Engineer: The target is a VOC family protein from a Chloroflexota bacterium.

Target sequence: MSVRLSIVPIQVSDQQAALHWYTEKLGMEKIMDDPMGPELRWITVKLPEDEVQFVLANFGAFDPDGAQPGSTSGYVLWSDDIQATYEEWSAKGVEFSEPPTQQMWGHQALFRDPDGNGWVLVQRPSGG

Starting minibinder: SAEERLRFILRKLQEELEGTIAQGGSEEVANRIRRFMEFVVEQMKLDPNISFVDLMIIFPAQQ

Analyst: All structures here are computer models, and the effects on binding are predicted from their interfaces rather than measured.

Engineer: The first round is E16S. The binder's E16, on helix 1, touches target G37, P38, E39, L40 and F62, and hydrogen-bonds to the backbone of E39 and L40. What happens?

Analyst: The design ranks about the same, so E16 stays. Serine loses the hydrogen bonds and only grazes the target. Removing a negative charge near target E39 may offset that loss.

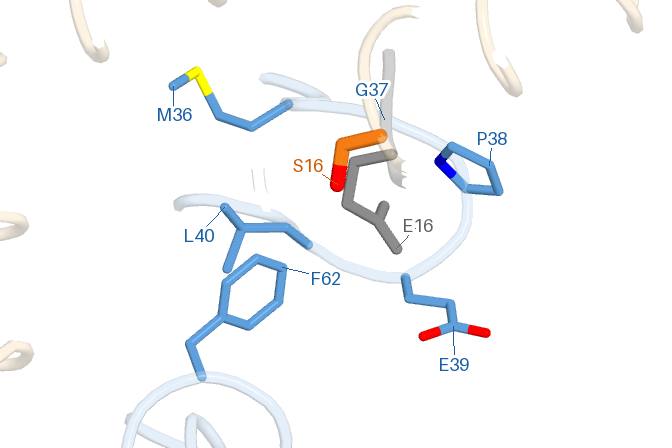
E16S beside target P38, E39, L40 and F62, with the old side chain gray, the new one orange and target residues blue. These views use one predicted model apiece and draw its polar contacts as dashes; some don't hold up in repeat predictions, and the text doesn't count them.

Engineer: What about E16Q, replacing that same glutamate?

Analyst: Predicted affinity rises, making this the running best. Glutamine keeps the same neighbors and the bond to target E39's backbone, trading the L40 bond for another to E39. A neutral side chain that still reaches this acidic residue probably avoids repulsion while preserving contact.

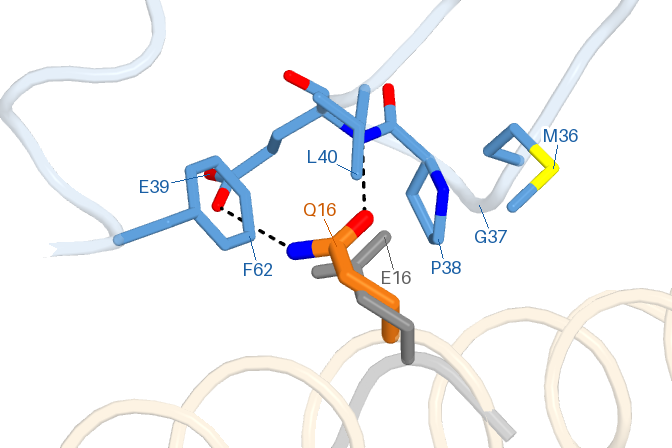
E16Q beside target P38, E39, L40 and F62.

Engineer: On helix 3, V53 rests against target P9 and F59. How does V53T fare?

Analyst: Computed binding holds steady, and the mutation is left out. Threonine meets the same residues, likely because its shape resembles valine's.

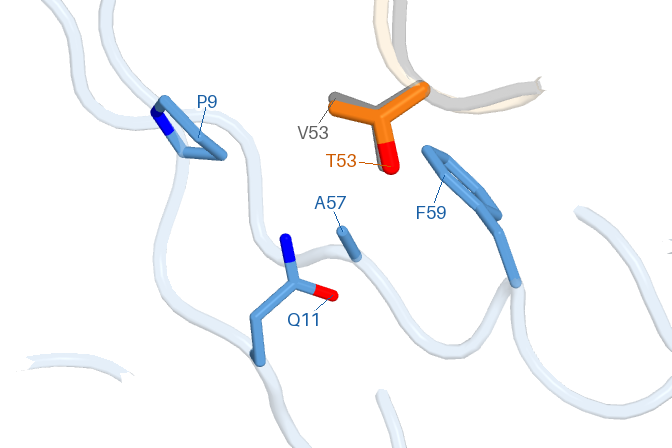
V53T with target P9, Q11, A57 and F59.

Engineer: Further along that helix, P60 touches target W42. What does P60F do?

Analyst: It ranks better and joins Q16 in the running best. Phenylalanine keeps target W42 and extends to D34 and M36, while binder F52 regains target L40. The broad ring plausibly covers nonpolar surface that proline cannot reach.

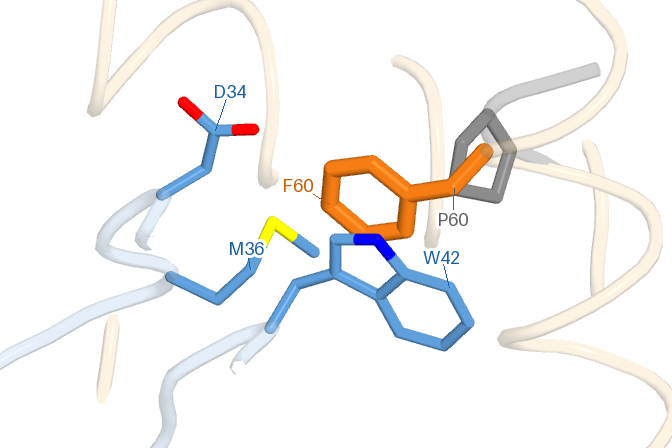
P60F with target D34, M36 and W42.

Engineer: Next come Q23I and M56V together. Binder Q23 contacts target P38, and M56 lies against target L40, W42 and F59.

Analyst: Predicted affinity falls sharply, and both are dropped. I23 has no lasting target contact, and V56 no longer reaches target L40. Either loss could matter, as could the lower helix propensity of these beta-branched residues.

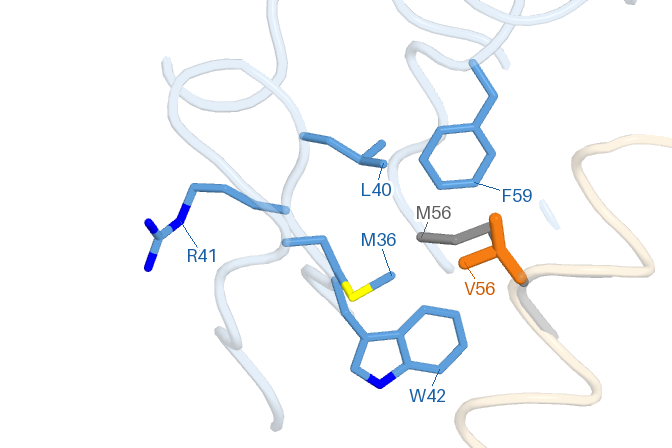
M56V with target L40, W42 and F59.

Engineer: On helix 2, R32 touches target M36 and hydrogen-bonds to the backbone of target P35. And R32K?

Analyst: The ranking hardly moves, so arginine remains. Lysine keeps the M36 contact without the hydrogen bond, suggesting that bond contributes little.

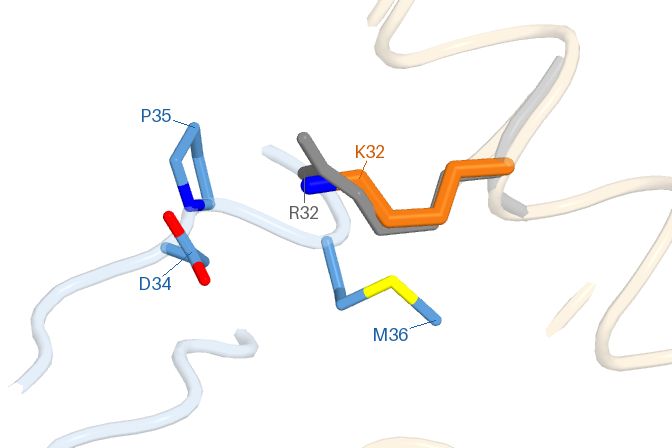
R32K with target D34, P35 and M36.

Engineer: How about L13Y with F60Y? L13, on helix 1, touches target F62, while F60 covers target D34, M36 and W42.

Analyst: The pair ranks far worse and is discarded. Y13 adds target M36 and L40, and Y60 adds target M32, but binder Q16 and M56 both lose target L40. The tyrosines may crowd their neighbors or bury hydroxyls without partners; neither can be blamed individually.

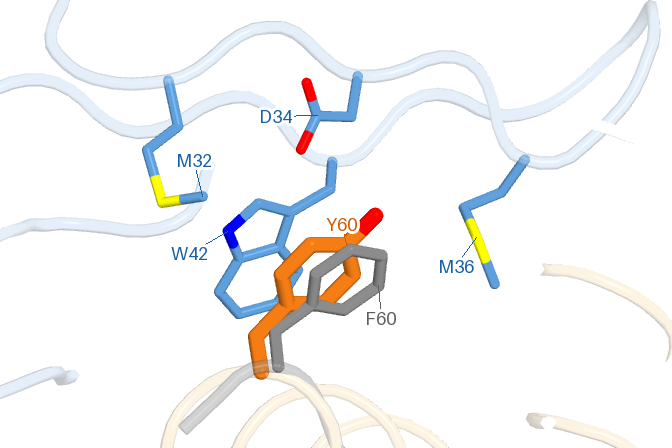
F60Y with target M32, D34, M36 and W42.

Engineer: This round combines K12L and M56V. K12, on helix 1, leans on target F62, and M56 spans target L40, W42 and F59.

Analyst: Computed binding goes down, so neither is kept. L12 still meets F62, but V56 loses L40, and binder R5 loses its salt bridge to target D65. Valine's short reach is a suspect in both losing pairs that contain it, though M56V is not isolated.

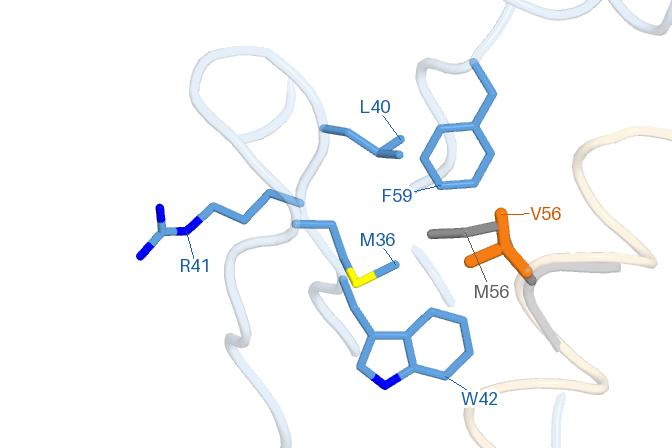
M56V among target M36, L40, W42 and F59.

Engineer: What if F60I replaces the ring lying across target D34, M36 and W42?

Analyst: That design is predicted to bind worse, and F60 stays. Isoleucine retains target W42 and finds M32, but gives up D34 and M36. Hydrophobicity alone seems insufficient here; the ring's reach and flat face probably matter.

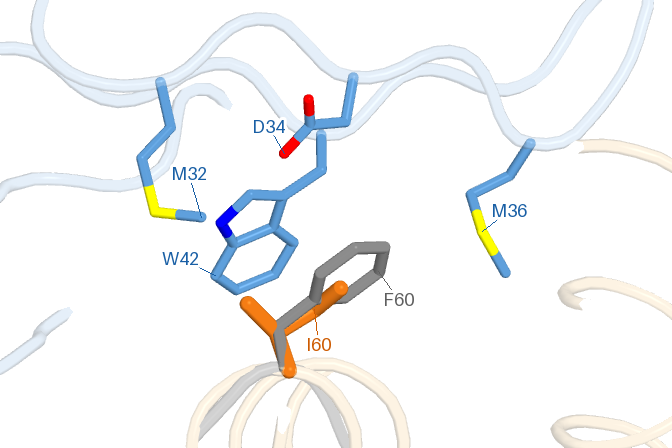
F60I with target M32, D34, M36 and W42.

Engineer: Now take Q16V with M56L. Q16 contacts target G37 through L40 and F62, bonding to E39's backbone, and M56 contacts target L40, W42 and F59.

Analyst: Predicted affinity is about level, leaving the running best unchanged. Valine touches only target E39 and F62, without the hydrogen bond, while leucine keeps methionine's partners. Binder Q23 gains a hydrogen bond to E39, and R32 and F60 settle against target P35, which may compensate.

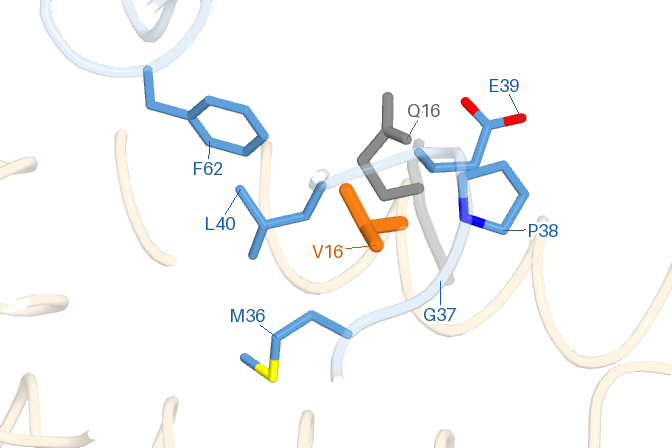
Q16V beside target P38, E39, L40 and F62.

Engineer: V29, on helix 2, sits against target P35. Does V29L change anything?

Analyst: It ranks much the same and is not adopted. Leucine also reaches target M36, but other binder residues already surround that methionine, so the addition may be redundant.

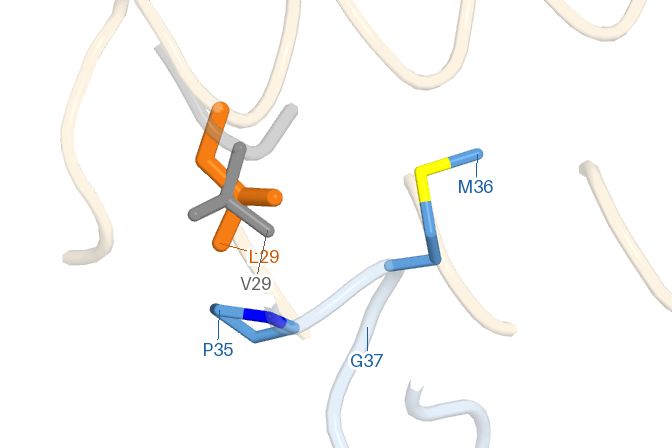
V29L with target P35, M36 and G37.

Engineer: Binder K12 and L13 both touch target F62. What comes of K12E plus L13G?

Analyst: Computed binding is essentially unchanged, and neither carries forward. E12 still contacts F62, G13 only brushes it, and binder R5 loses its salt bridge to target D65. Neither the leucine nor that bridge appears essential, although the mutations could mask each other.

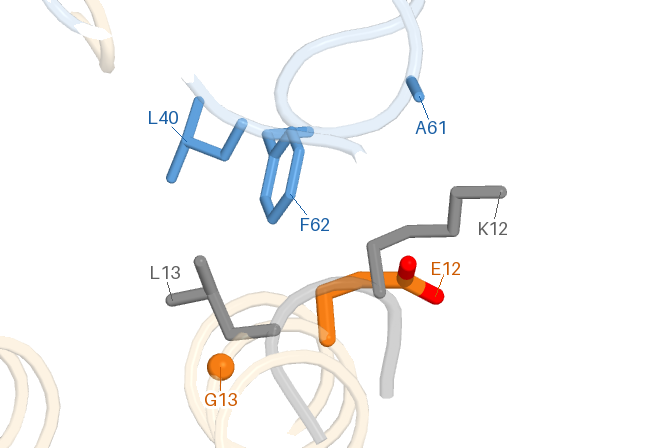
K12E and L13G with target L40, A61 and F62.

Engineer: And L13M alone, at that contact with target F62?

Analyst: It roughly ties with the running best, so L13 stays. Methionine adds target L40 while binder Q16 loses it, possibly just exchanging one contact for another.

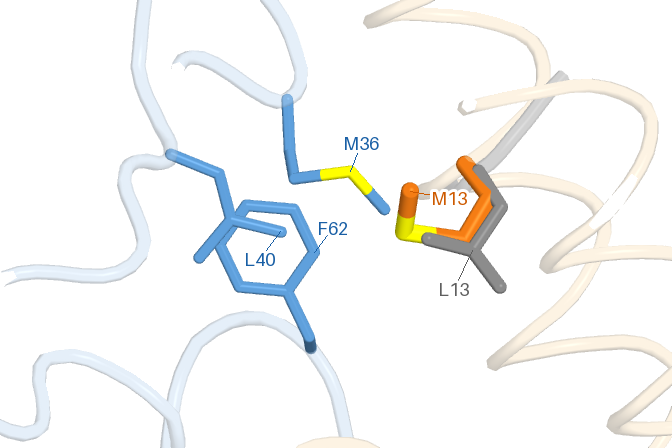
L13M with target M36, L40 and F62.

Engineer: F8, on helix 1, lies against target F62 and P64. How does F8W do?

Analyst: Predicted affinity barely shifts, and F8 is retained. Tryptophan keeps P64, but both it and binder L13 lose F62. The contacts don't explain why this costs so little.

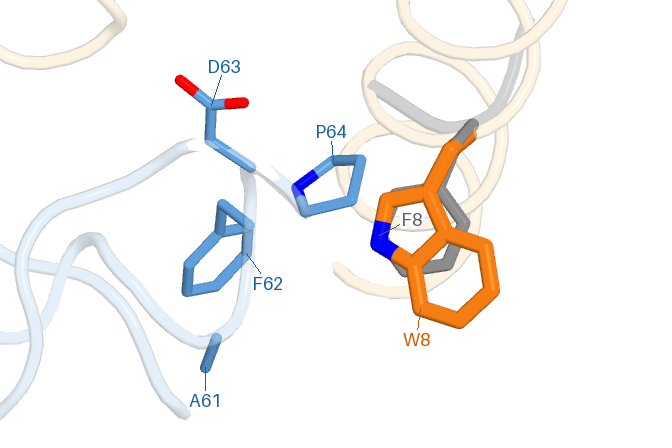
F8W with target F62, D63 and P64.

Engineer: What about M56F, where methionine meets target L40, W42 and F59?

Analyst: It is predicted to bind about equally well, so methionine stays. The ring keeps those partners and adds target M36 and R41, while binder F52 loses L40. The site seems to accept various hydrophobic side chains that reach L40, without rewarding extra bulk.

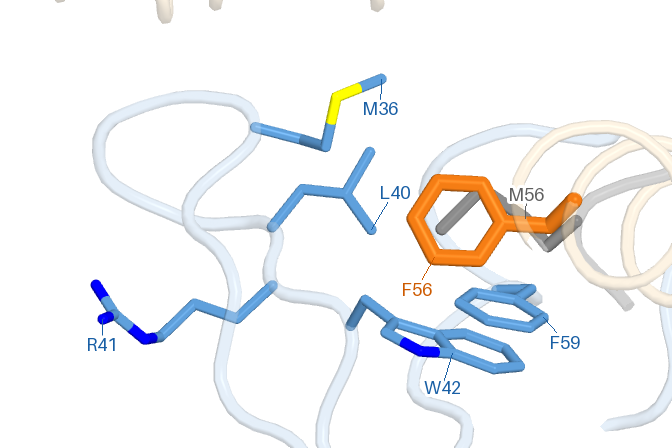
M56F with target M36, L40, R41, W42 and F59.

Engineer: The next round pairs T20H with V53T. T20, on helix 1, only skims target G37 and P38, and V53 touches target P9 and F59.

Analyst: Computed binding goes up, and both enter the running best. Each keeps its predecessor's contacts, and binder L13 loses target F62, so the contacts offer no explanation. V53T alone made no difference in an earlier design, which points tentatively to position 20 or the combination.

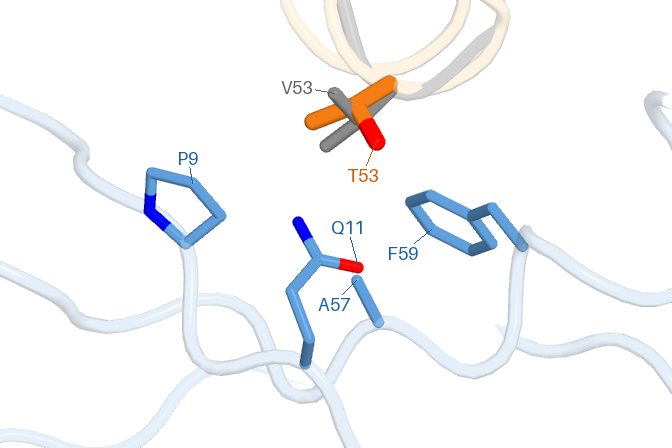
V53T near target P9, Q11, A57 and F59.

Engineer: I33, on helix 2, rests on target M36. What does I33K bring?

Analyst: Predicted affinity falls steeply, so I33 stays. Lysine still touches M36 and even hydrogen-bonds to its backbone, while binder R5 loses target P64 and D65. Burying a charge in a nonpolar spot probably costs more than the bond returns.

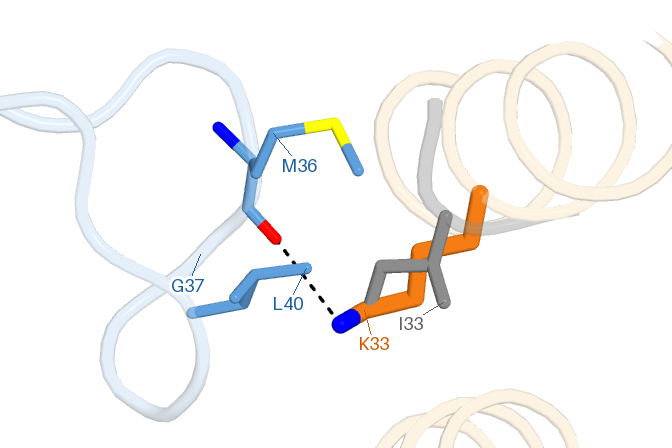
I33K with target M36, G37 and L40.

Engineer: H20 has only glancing contact with target G37 and P38. How does H20D compare?

Analyst: The two rank about alike, and histidine remains. Aspartate is just as peripheral, and binder M56 picks up target M36. The earlier gain therefore seems not to require histidine specifically.

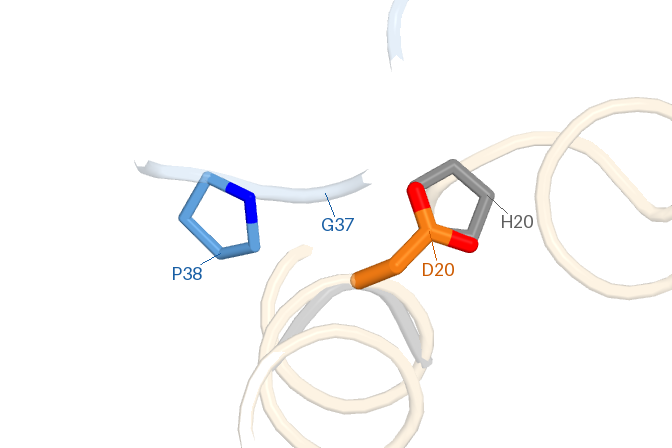
H20D with target G37 and P38.

Engineer: What about Q16F? The glutamine lies along target G37 through L40 and F62, bonded to E39's backbone.

Analyst: The design is predicted to bind far worse, and Q16 is kept. Phenylalanine gains target M36 but loses P38, E39 and the hydrogen bond, and binder R5 loses target P64 and D65. Since smaller residues give up that bond without such a penalty, the likelier cause is a rigid ring fitting poorly against the loop.

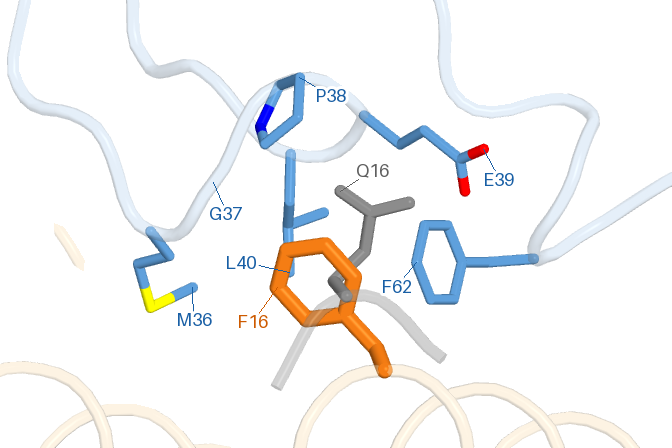
Q16F beside target M36, P38, E39, L40 and F62.

Engineer: Which design is best overall?

Analyst: The one carrying E16Q, T20H, V53T and P60F. It ranks far better than the start, and its interface is predicted with confidence.

Final sequence: SAEERLRFILRKLQEQLEGHIAQGGSEEVANRIRRFMEFVVEQMKLDPNISFTDLMIIFFAQQ

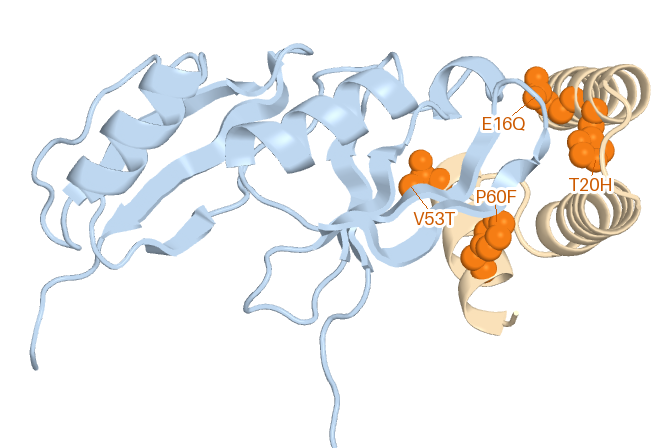
The final complex, with the target pale blue, the binder pale orange and side chains that differ from the start as orange spheres.

Engineer: So what does this target want from a binder?

Analyst: The predictions favor nonpolar cover for target M36, L40, W42, F59 and F62. At binder position 60 they prefer phenylalanine, spanning target D34, M36 and W42, to proline or isoleucine. At 16 they favor a neutral, modestly sized residue that reaches target E39, such as glutamine. Position 56 accepts methionine, phenylalanine or, in a paired change, leucine, all reaching target L40, while position 33 favors isoleucine over lysine beside target M36.

Binder F36, F52 and I57 also supply hydrophobic contacts, and R5 pairs with target D63 and D65, but no mutation tests them directly. Positions 8, 29, 32 and 53 tolerate conservative changes, and histidine and aspartate do equally well at 20.

The predictions argue against a positive charge at 33 and a bulky ring at 16. They also disfavor tyrosines at 13 and 60 together and, less certainly, valine at 56. Added contacts alone are a poor guide: the favored side chains suit the local shape and polarity while leaving their neighbors' contacts largely intact.